# Nanobody recognition of a histidine phosphatase family protein

The target is a histidine phosphatase family protein from Actinomycetes, possibly one domain of it.

Target sequence: MTTIFIARHGETVWHAENRYAGVSDITLTEHGLEQARALAAWAKDANLDAVYSSPLQRATTTAGAAAEAANVQLSVDARLMEIDWGQGEGLTRDEMAAAFPAAYESFVANPASSPLPGGESGQAAIERAMPALDEIVLRYPAGRVLVVGHSTLTRLVIATVTGMDLDRYRSTMPHVGNCTLTILRFSPTGTALLGFNLPTS

Starting nanobody, numbered sequentially rather than by an antibody scheme: QVQLQESGGGLVQAGGSLRLSCAASGSIETIRMMGWYRQAPGKQREFVAISLRRATIYAGSVKGRFTISRDNAKNTVYLQMNSLEPEDTAVYYCNVIYLGRSYWGQGTQVTVSA

Predicted starting complex, target first:
Amino acid sequence: MTTIFIARHGETVWHAENRYAGVSDITLTEHGLEQARALAAWAKDANLDAVYSSPLQRATTTAGAAAEAANVQLSVDARLMEIDWGQGEGLTRDEMAAAFPAAYESFVANPASSPLPGGESGQAAIERAMPALDEIVLRYPAGRVLVVGHSTLTRLVIATVTGMDLDRYRSTMPHVGNCTLTILRFSPTGTALLGFNLPTS
Amino acid sequence: QVQLQESGGGLVQAGGSLRLSCAASGSIETIRMMGWYRQAPGKQREFVAISLRRATIYAGSVKGRFTISRDNAKNTVYLQMNSLEPEDTAVYYCNVIYLGRSYWGQGTQVTVSA
């Protein structure tokens, strides 16, 4: 059995304004760095075999601290990136509603199947993300692995492994805290959700 | 099935430049994610850069020295590598993510001498 801990990256410079960050490569705030250090303190004692990360700076900075503390290698995999929000990148919800009101209303109603203009569907994101997790399971069949990723991708992974309609991810799981843990256990008989949105301390 | 052909590797002195290319073939209409990884002897394969339709992302160790670009009409991704250092010595692998599957080239050797 493989245990995958998925941590959301630390707070970013767009967090205070609630601006959507998908493929936009923004950086952590000072508070985000403090959160990354707290995750690293957890990682030191977590008996991790590896740390994986999205290539986006907010994720690699958070993951780098944890990998160093756990004394394990950091692997970066582009399939672990956040949803590409397309024309929604860098916008607030109010700005989206003003800029493309019909598309925004469809997105709010069906956030996985009705992406923002030019954006990635939830299905496309899962089609790239789940194989990355499966490869980790194959490489570490009895291991403990930290994956530093993103809020929406994490909720889509949870929806997938639980059989939830992907369009329900936001209504069912409206919040994922920075540097909180989601715990998945992979086995030949299925995947267990052992925890969601757990603080490290 | 997507097939990838890398070219452009070779031997270069430190401070020099190389340009890698990778052409994707096989009934492909849209490739959203094209990029490069590298593997030095005895090391794990590591991320170098990826080109998305509207964004480019680089590993910190190559940022400012390497530039990824693409030609969508040719389904080809390029990696311009400037200011090369001995630490950049590796086999460079083209990577394409298409319809949820990851495709890899056979690799091209880059050797940077002191």
């Amino acid at each position: 059995m493989t245990t995958i801990f998925i941590a959301r990256h630390g707070e970013t410079v767009w967090h205070a304004e609630n601006r959507y960050a998908g493929v936009s490569d923004i950086t952590l705030t000072e508070h985000g760095l403090e959160q990354a250090r707290a995750l690293a303190a957890w990682a030191k004692d977590a008996n991790l075999d590896a740390v994986y990360s999205s290539p986006l700076q907010r994720a690699t900075t958070t993951a780098g601290a944890a990998a160093e503390a756990a004394n394990v290698q950091l692997s970066v995999d582009a399939r672990l990136m956040e949803i590409d929000w397309g024309q929604g990148e860098g916008l607030t919800r109010d700005e989206m509603a003003a800029a493309f009101p019909a598309a925004y209303e469809s997105f709010v109603a069906n956030p996985a199947s009705s992406p923002l203009p030019g954006g990635e569907s939830g299905q496309a994101a899962i089609e790239r993300a789940m194989p990355a997790l499966d490869e980790i399971v194959l490489r570490y069949p009895a291991g403990r692995v930290l994956v530093v990723g993103h809020s929406t991708l994490t909720r889509l992974v949870i929806a997938t492994v639980t059989g939830m309609d992907l369009d329900r991810y936001r209504s069912t799981m409206p919040h994922v805290g920075n540097c909180t843990l989601t715990i998945l256990r992979f086995s030949p008989t299925g995947t267990a959700l052992l925890g969601f949105n757990l603080p490290t301390s | 099935q997507v097939q990838l052909q890398e070219s452009g590797g070779g031997l270069v002195q430190a401070g020099g430049s190389l340009r890698l290319s990778c052409a994707a073939s096989g009934s492909i209409e849209t490739i959203r994610m094209m990029g490069w990884y590298r593997q030095a002897p005895g090391k794990q394969r590591e991320f170098v850069a990826i080109s998305l339709r509207r964004a480019t992302i680089y590993a910190g160790s190559v940022k400012g020295r390497f530039t990824i670009s693409r030609d969508n009409a040719k389904n080809t991704v390029y990696l311009q590598m400037n200011s090369l250092e001995p630490e950049d010595t590796a086999v460079y692998y083209c990577n394409v993510i298409y319809l949820g599957r990851s495709y890899w080239g056979q690799g091209t050797q880059v050797t940077v001498s002191a």

All structures and binding effects described here are computed, and none has been measured.

## Variant 1: M33F + A55E + L99G

In the starting nanobody, the first reference, Met33 of CDR1 rests against target Ala78 and Arg128. Ala55 of CDR2 meets target Val23, and Leu99 of CDR3 grazes target Glu127. The modelled interface improves, and this variant becomes the reference.

Phe33 lies against target Met81, Glu120 and Arg128, while binder Arg32 also reaches Glu120. Glu55 keeps the Val23 contact, and Gly99 has no lasting partner. The broad aromatic ring may suit the methionine and arginine side chains, though no change is tested alone.

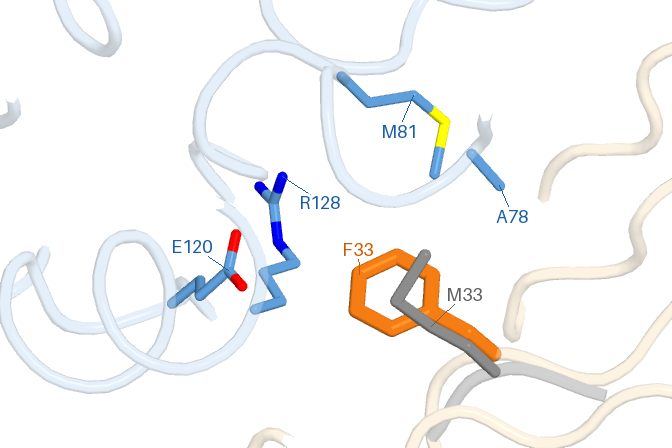
M33F beside target Ala78, Met81, Glu120 and Arg128, with the old side chain gray, the new one orange and target residues blue. Here and below, any dashes link polar atoms that lie close in one sampled model; the description keeps to bonds found in a majority of the models.

## Variant 2: F33L + I97F

Leucine replaces the ring touching target Met81, Glu120 and Arg128, while Ile97 of CDR3, against target Ala78 and Arg79, becomes aromatic. The pair is predicted to be severely damaging.

The complex cannot be modelled reliably, so no contacts explain the result. Too little bulk at position 33 and too much at 97 are both plausible causes.

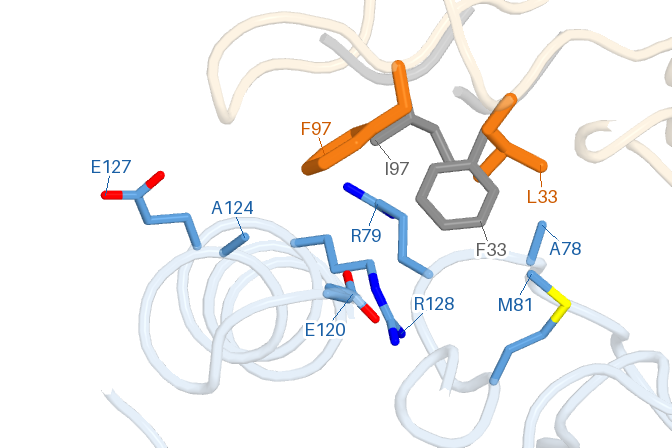
F33L + I97F near target Ala78, Arg79, Met81 and Arg128.

## Variant 3: S102G

Ser102 of CDR3 only brushes target Arg79. When its side chain is removed, computed binding goes down.

Gly102 makes no persistent contact. Even a light touch on Arg79 may be useful, or glycine may leave the loop too flexible.

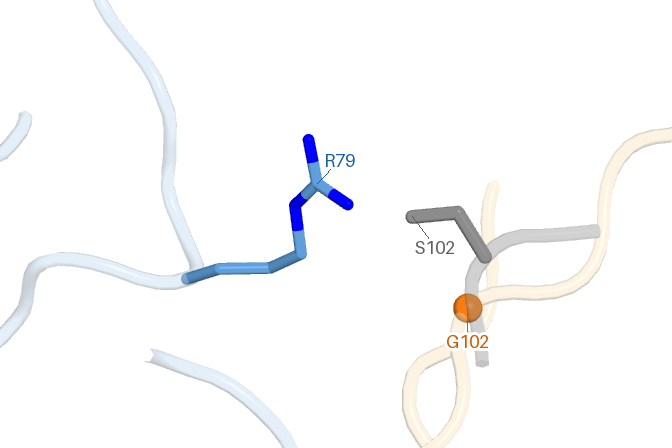
S102G beside target Arg79.

## Variant 4: S102Q

The same serine, at the fringe of target Arg79, now becomes a longer amide. This change is predicted to strengthen binding and enters the reference.

Gln102 settles against Arg79. Its extra reach probably turns a marginal contact into a steady one, while remaining polar enough to sit beside a charge.

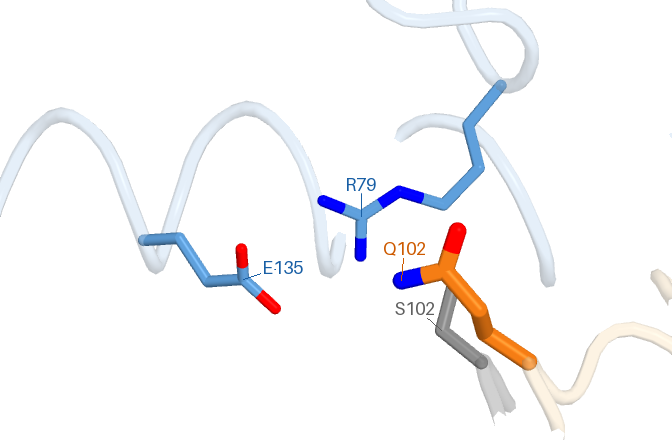
S102Q with target Arg79 and Glu135.

## Variant 5: R54Y + I57A + Q102N

In CDR2, Arg54 hydrogen-bonds to the backbone of target Gly86, and Ile57 covers target Asp25, Pro55 and Leu56. Gln102 adjoins target Arg79. With all three replaced, the modelled interface deteriorates sharply.

Tyr54 finds no stable partner, and Ala57 merely skims Asp25 and Pro55. Since Asn102 still meets Arg79, the lost hydrogen bond and nonpolar cover in CDR2 are the likelier causes.

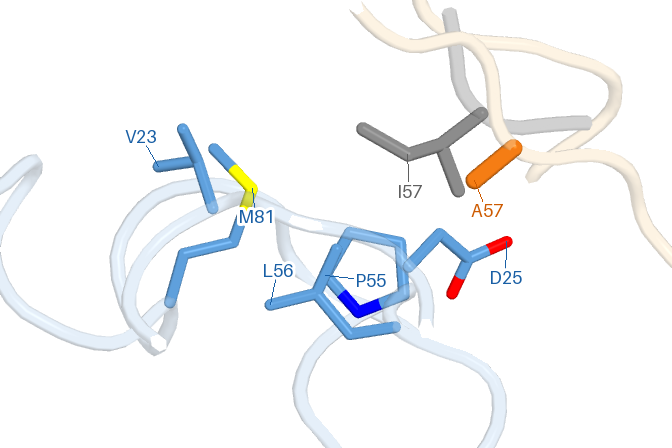
I57A near target Asp25, Pro55 and Leu56.

## Variant 6: R32F

Arg32 of CDR1 lies along target Asp84 and Glu120, forms a salt bridge with Asp84 and hydrogen-bonds to the target backbone at Gly118 and Gly119. Phenylalanine here is predicted to be very harmful.

The ring still touches both acids but cannot form those polar bonds, and binder Phe33 loses Glu120. A nonpolar group pressed against carboxylates probably displaces their water without compensation.

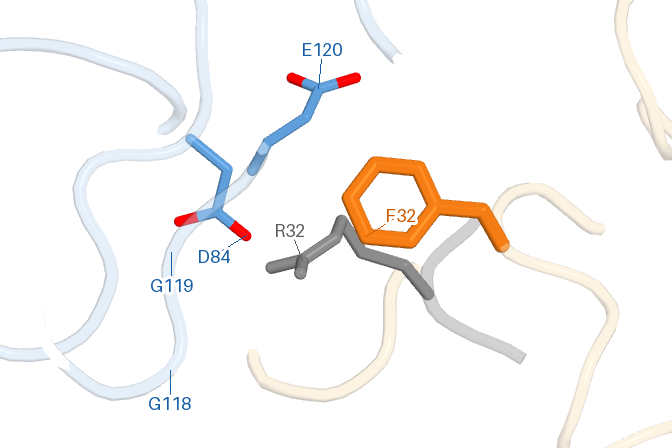
R32F among target Asp84, Gly118, Gly119 and Glu120.

## Variant 7: R32K + G100P

Lysine replaces the arginine bonded to target Asp84, Gly118 and Gly119. Proline replaces Gly100 of CDR3, which lightly touches target Glu127 and Arg128. Computed binding is about the same, and the reference stands.

Lys32 holds no steady contact, Phe33 again loses target Glu120, and Pro100 grazes target Glu127 and Pro131. Binder Arg54, however, takes up a salt bridge to Asp84, which may compensate. The bonds made by Arg32 thus appear dispensable in this setting.

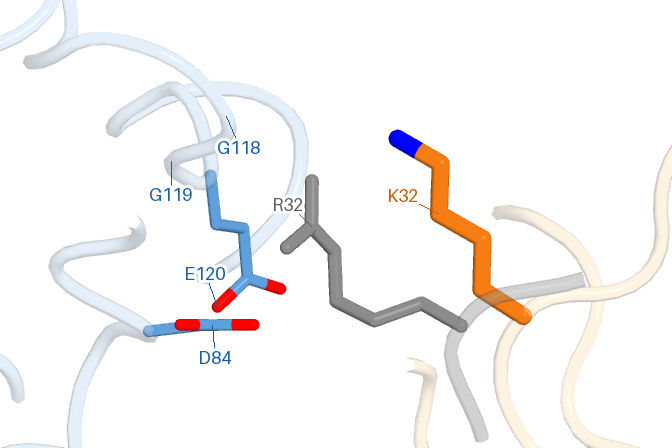
R32K among target Asp84, Gly118, Gly119 and Glu120.

## Variant 8: L52G + I97V

Leu52 of CDR2 contacts target Val23 and Met81, while Ile97 contacts target Ala78, Arg79 and Arg128. Shrinking both is predicted to be advantageous, and the variant becomes the reference.

Gly52 has no lasting contact, and Val97 keeps only Arg79. Binder Phe33 gains Ala78. Binder Arg32 trades its bonds to target Asp84, Gly118 and Gly119 for a salt bridge with Glu120, close to the like charge of Arg128. These contacts offer no clear explanation, although less bulk may let the loops settle more comfortably.

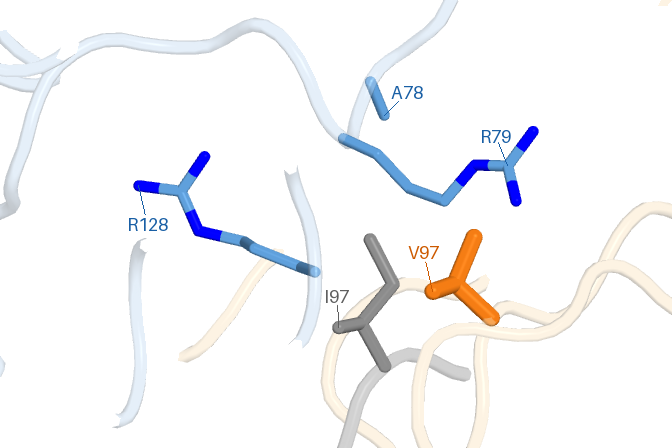
I97V beside target Ala78, Arg79 and Arg128.

## Variant 9: V97T

Val97, resting on target Arg79, exchanges a methyl group for a hydroxyl. The change is predicted to be harmless but brings no gain, so valine stays.

Thr97 keeps the contact. Both residues are small and beta-branched, suggesting that shape matters more here than strict hydrophobicity.

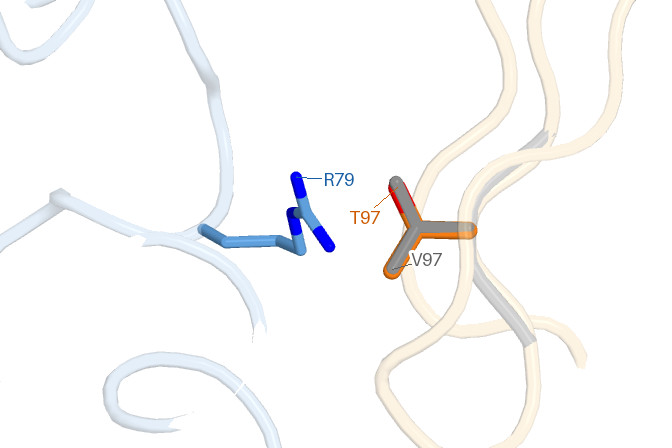
V97T beside target Arg79.

## Variant 10: F33L + R53A

Phe33 now spans target Ala78, Met81 and Arg128. Arg53 of CDR2 pairs with target Asp84 and hydrogen-bonds to the backbone of Gly118. Replacing both sends computed binding steeply down.

Leu33 retains only Met81, Ala53 scarcely reaches Asp84, and binder Glu55 loses Met81. Binder Arg32 regains its Asp84 salt bridge, evidently without making up the difference. The smaller nonpolar surface, the missing charge or both may be responsible.

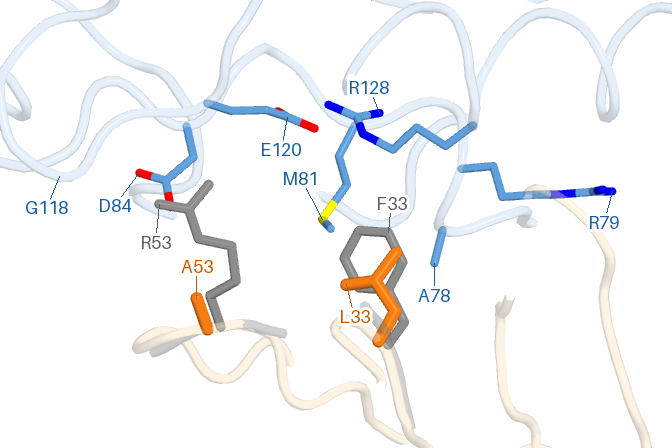
F33L + R53A near target Ala78, Met81, Asp84, Gly118 and Arg128.

## Variant 11: V97R + G100K

Val97 leans on target Arg79, and the backbone of Gly100 now hydrogen-bonds to that same residue. Long, positive side chains at both positions are predicted to weaken binding greatly.

No trustworthy bound arrangement emerges. Crowding and repulsion from target Arg79 and Arg128 are reasonable guesses, but there are no contacts to confirm them.

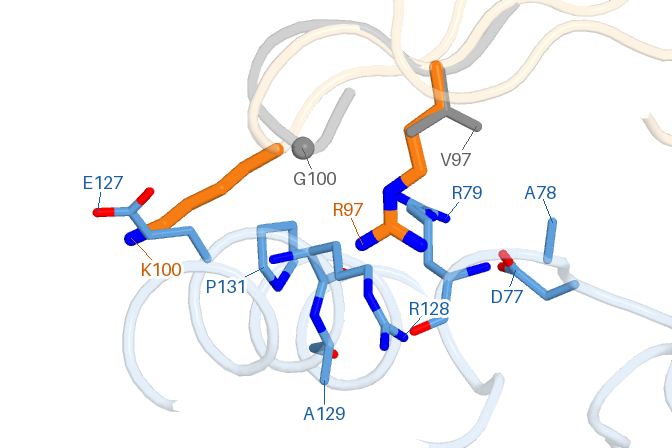
V97R + G100K laid onto the reference pose, near target Arg79, Glu127, Arg128 and Pro131.

## Variant 12: G100D

Gly100, with its backbone bond to target Arg79, now receives an acidic side chain. The modelled interface deteriorates.

Asp100 loses the hydrogen bond, forms no salt bridge and only brushes target Pro131. Glycine may permit a backbone shape that presents the bond, which an opposite charge nearby does not replace.

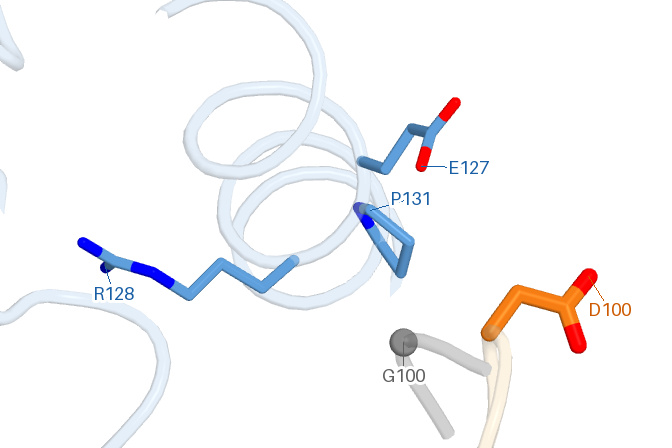
G100D near target Glu127, Arg128 and Pro131.

## Variant 13: I57V

Ile57, covering target Asp25, Pro55 and Leu56, is shortened by one carbon. This is predicted to be tolerated, with essentially no difference, and the reference keeps isoleucine.

Val57 gives up Asp25 but holds Pro55 and Leu56, which suggests that the nonpolar part of this patch matters most.

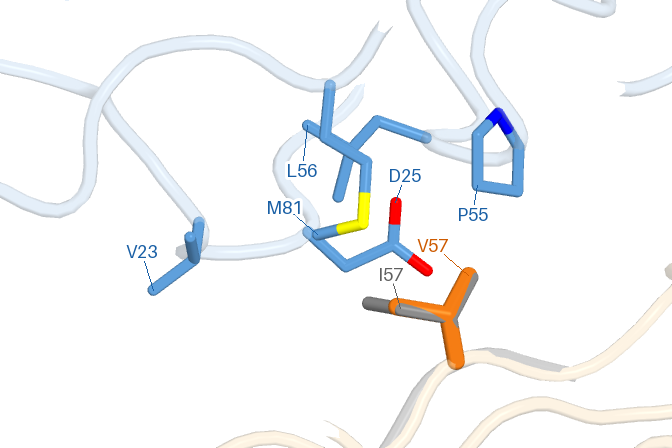
I57V near target Asp25, Pro55 and Leu56.

## Variant 14: R53G + V97F + R101L

Arg53 bonds to target Asp84 and Gly118. Val97 sits against target Arg79, which Arg101 of CDR3 just reaches. The combination is predicted to be highly damaging.

The nanobody shifts on the target. Gly53 hardly meets Asp84, Phe97 lies against target Glu127 and Arg128, and Leu101 has no regular partner. Binder Arg32 moves from target Glu120 back to Asp84 and Gly118, while Phe33 loses target Ala78. The missing arginine at 53 and the bulk at 97 may each contribute to the displacement.

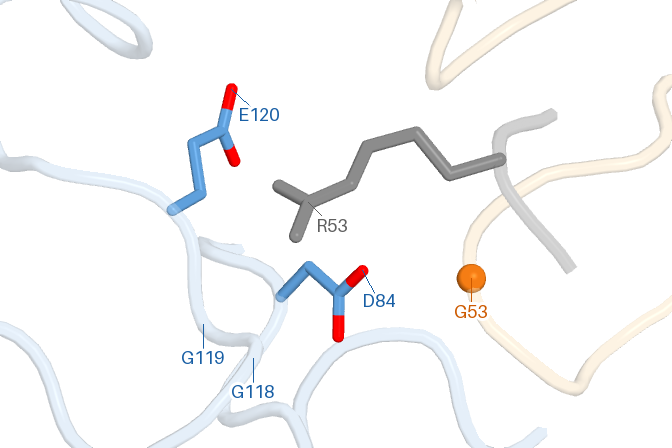
R53G among target Asp84, Gly118, Gly119 and Glu120.

## Variant 15: E55G + G100P + R101S

Glu55 contacts target Val23 and Met81, near the like charge of Asp84. Gly100 hydrogen-bonds to target Arg79, and Arg101 touches it lightly. With these changes, computed binding falls far below that of the reference.

Gly55 and Ser101 disengage, and Pro100 only skims target Arg79, Glu127 and Pro131. Binder Arg32 and Arg54 gain contacts with target Arg128 and Val23, respectively. Lost packing at 55 and the lost backbone bond are likely costs. Proline is tolerated in variant 7, but the reference there has no such bond to lose.

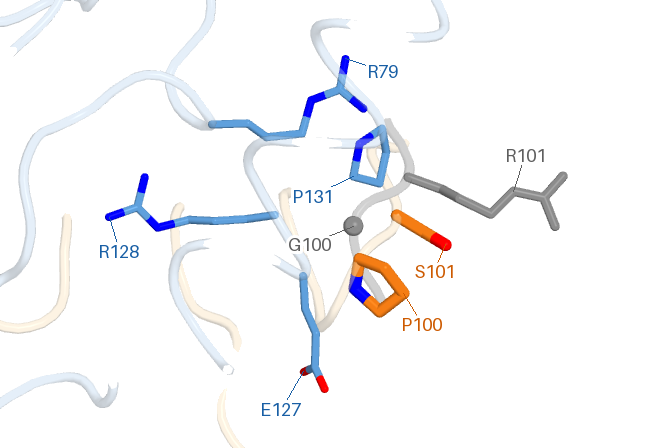
G100P + R101S near target Arg79, Glu127, Arg128 and Pro131.

## Variant 16: R32N + R54E

Arg32 forms a salt bridge with target Glu120, while Arg54 pairs with target Asp84 and rests on Gly86. Neutralizing one charge and reversing the other is predicted to weaken binding severely.

Neither new residue stays in contact, and binder Glu55 loses target Met81. The acidic patch loses these partners and probably repels Glu54 as well.

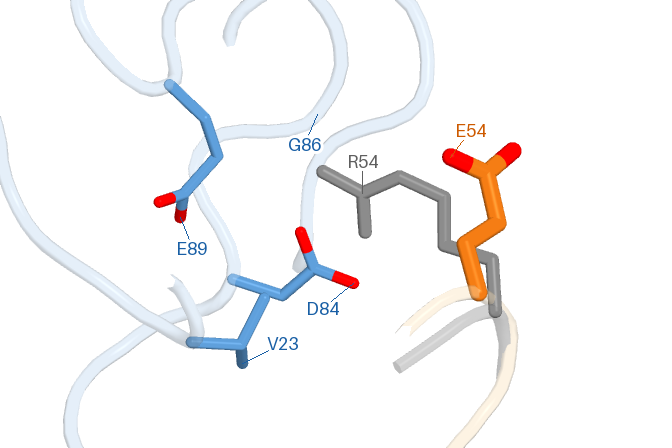
R54E near target Val23, Asp84, Gly86 and Glu89.

## The resulting design: M33F + L52G + A55E + I97V + L99G + S102Q

Variant 8 is the best design overall. Its interface is modelled with confidence, and its predicted binding is far better than that of the starting nanobody.

Final sequence: QVQLQESGGGLVQAGGSLRLSCAASGSIETIRFMGWYRQAPGKQREFVAISGRRETIYAGSVKGRFTISRDNAKNTVYLQMNSLEPEDTAVYYCNVVYGGRQYWGQGTQVTVSA

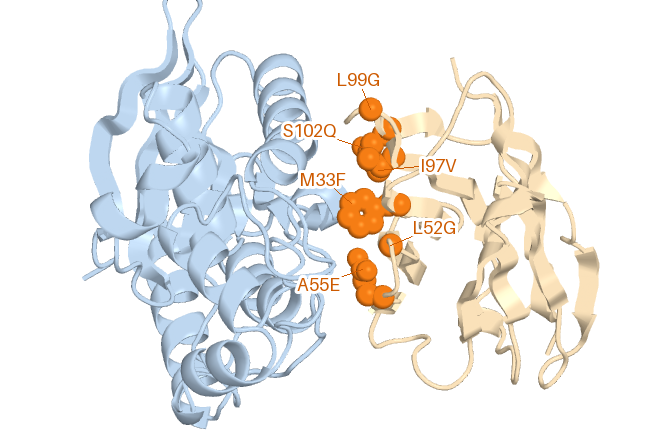
The whole final complex, with the target pale blue, the binder pale orange and side chains that differ from the start as orange spheres.

## What the target wants from a binder

The predictions favor positive side chains facing target Asp84 and Glu120, supplied by binder Arg32, Arg53 and Arg54. They also favor an aromatic ring at binder position 33, across target Ala78, Met81 and Arg128, and isoleucine or valine at 57, over target Pro55 and Leu56. Binder Glu55 adds contact with target Val23 and Met81. Evidence for positions 33, 53, 54 and 55 comes only from combined changes, and framework contacts such as those of Tyr37 and Phe47 are untested.

Around target Arg79, the models prefer a small branched residue at binder position 97, glycine at 100 and the reach of glutamine at 102. They disfavor phenylalanine at 32, aspartate at 100 and glycine at 102. With less certainty about each change, they also argue against leucine at 33, alanine at 57, phenylalanine or arginine at 97, and removing the arginines at 53 and 54.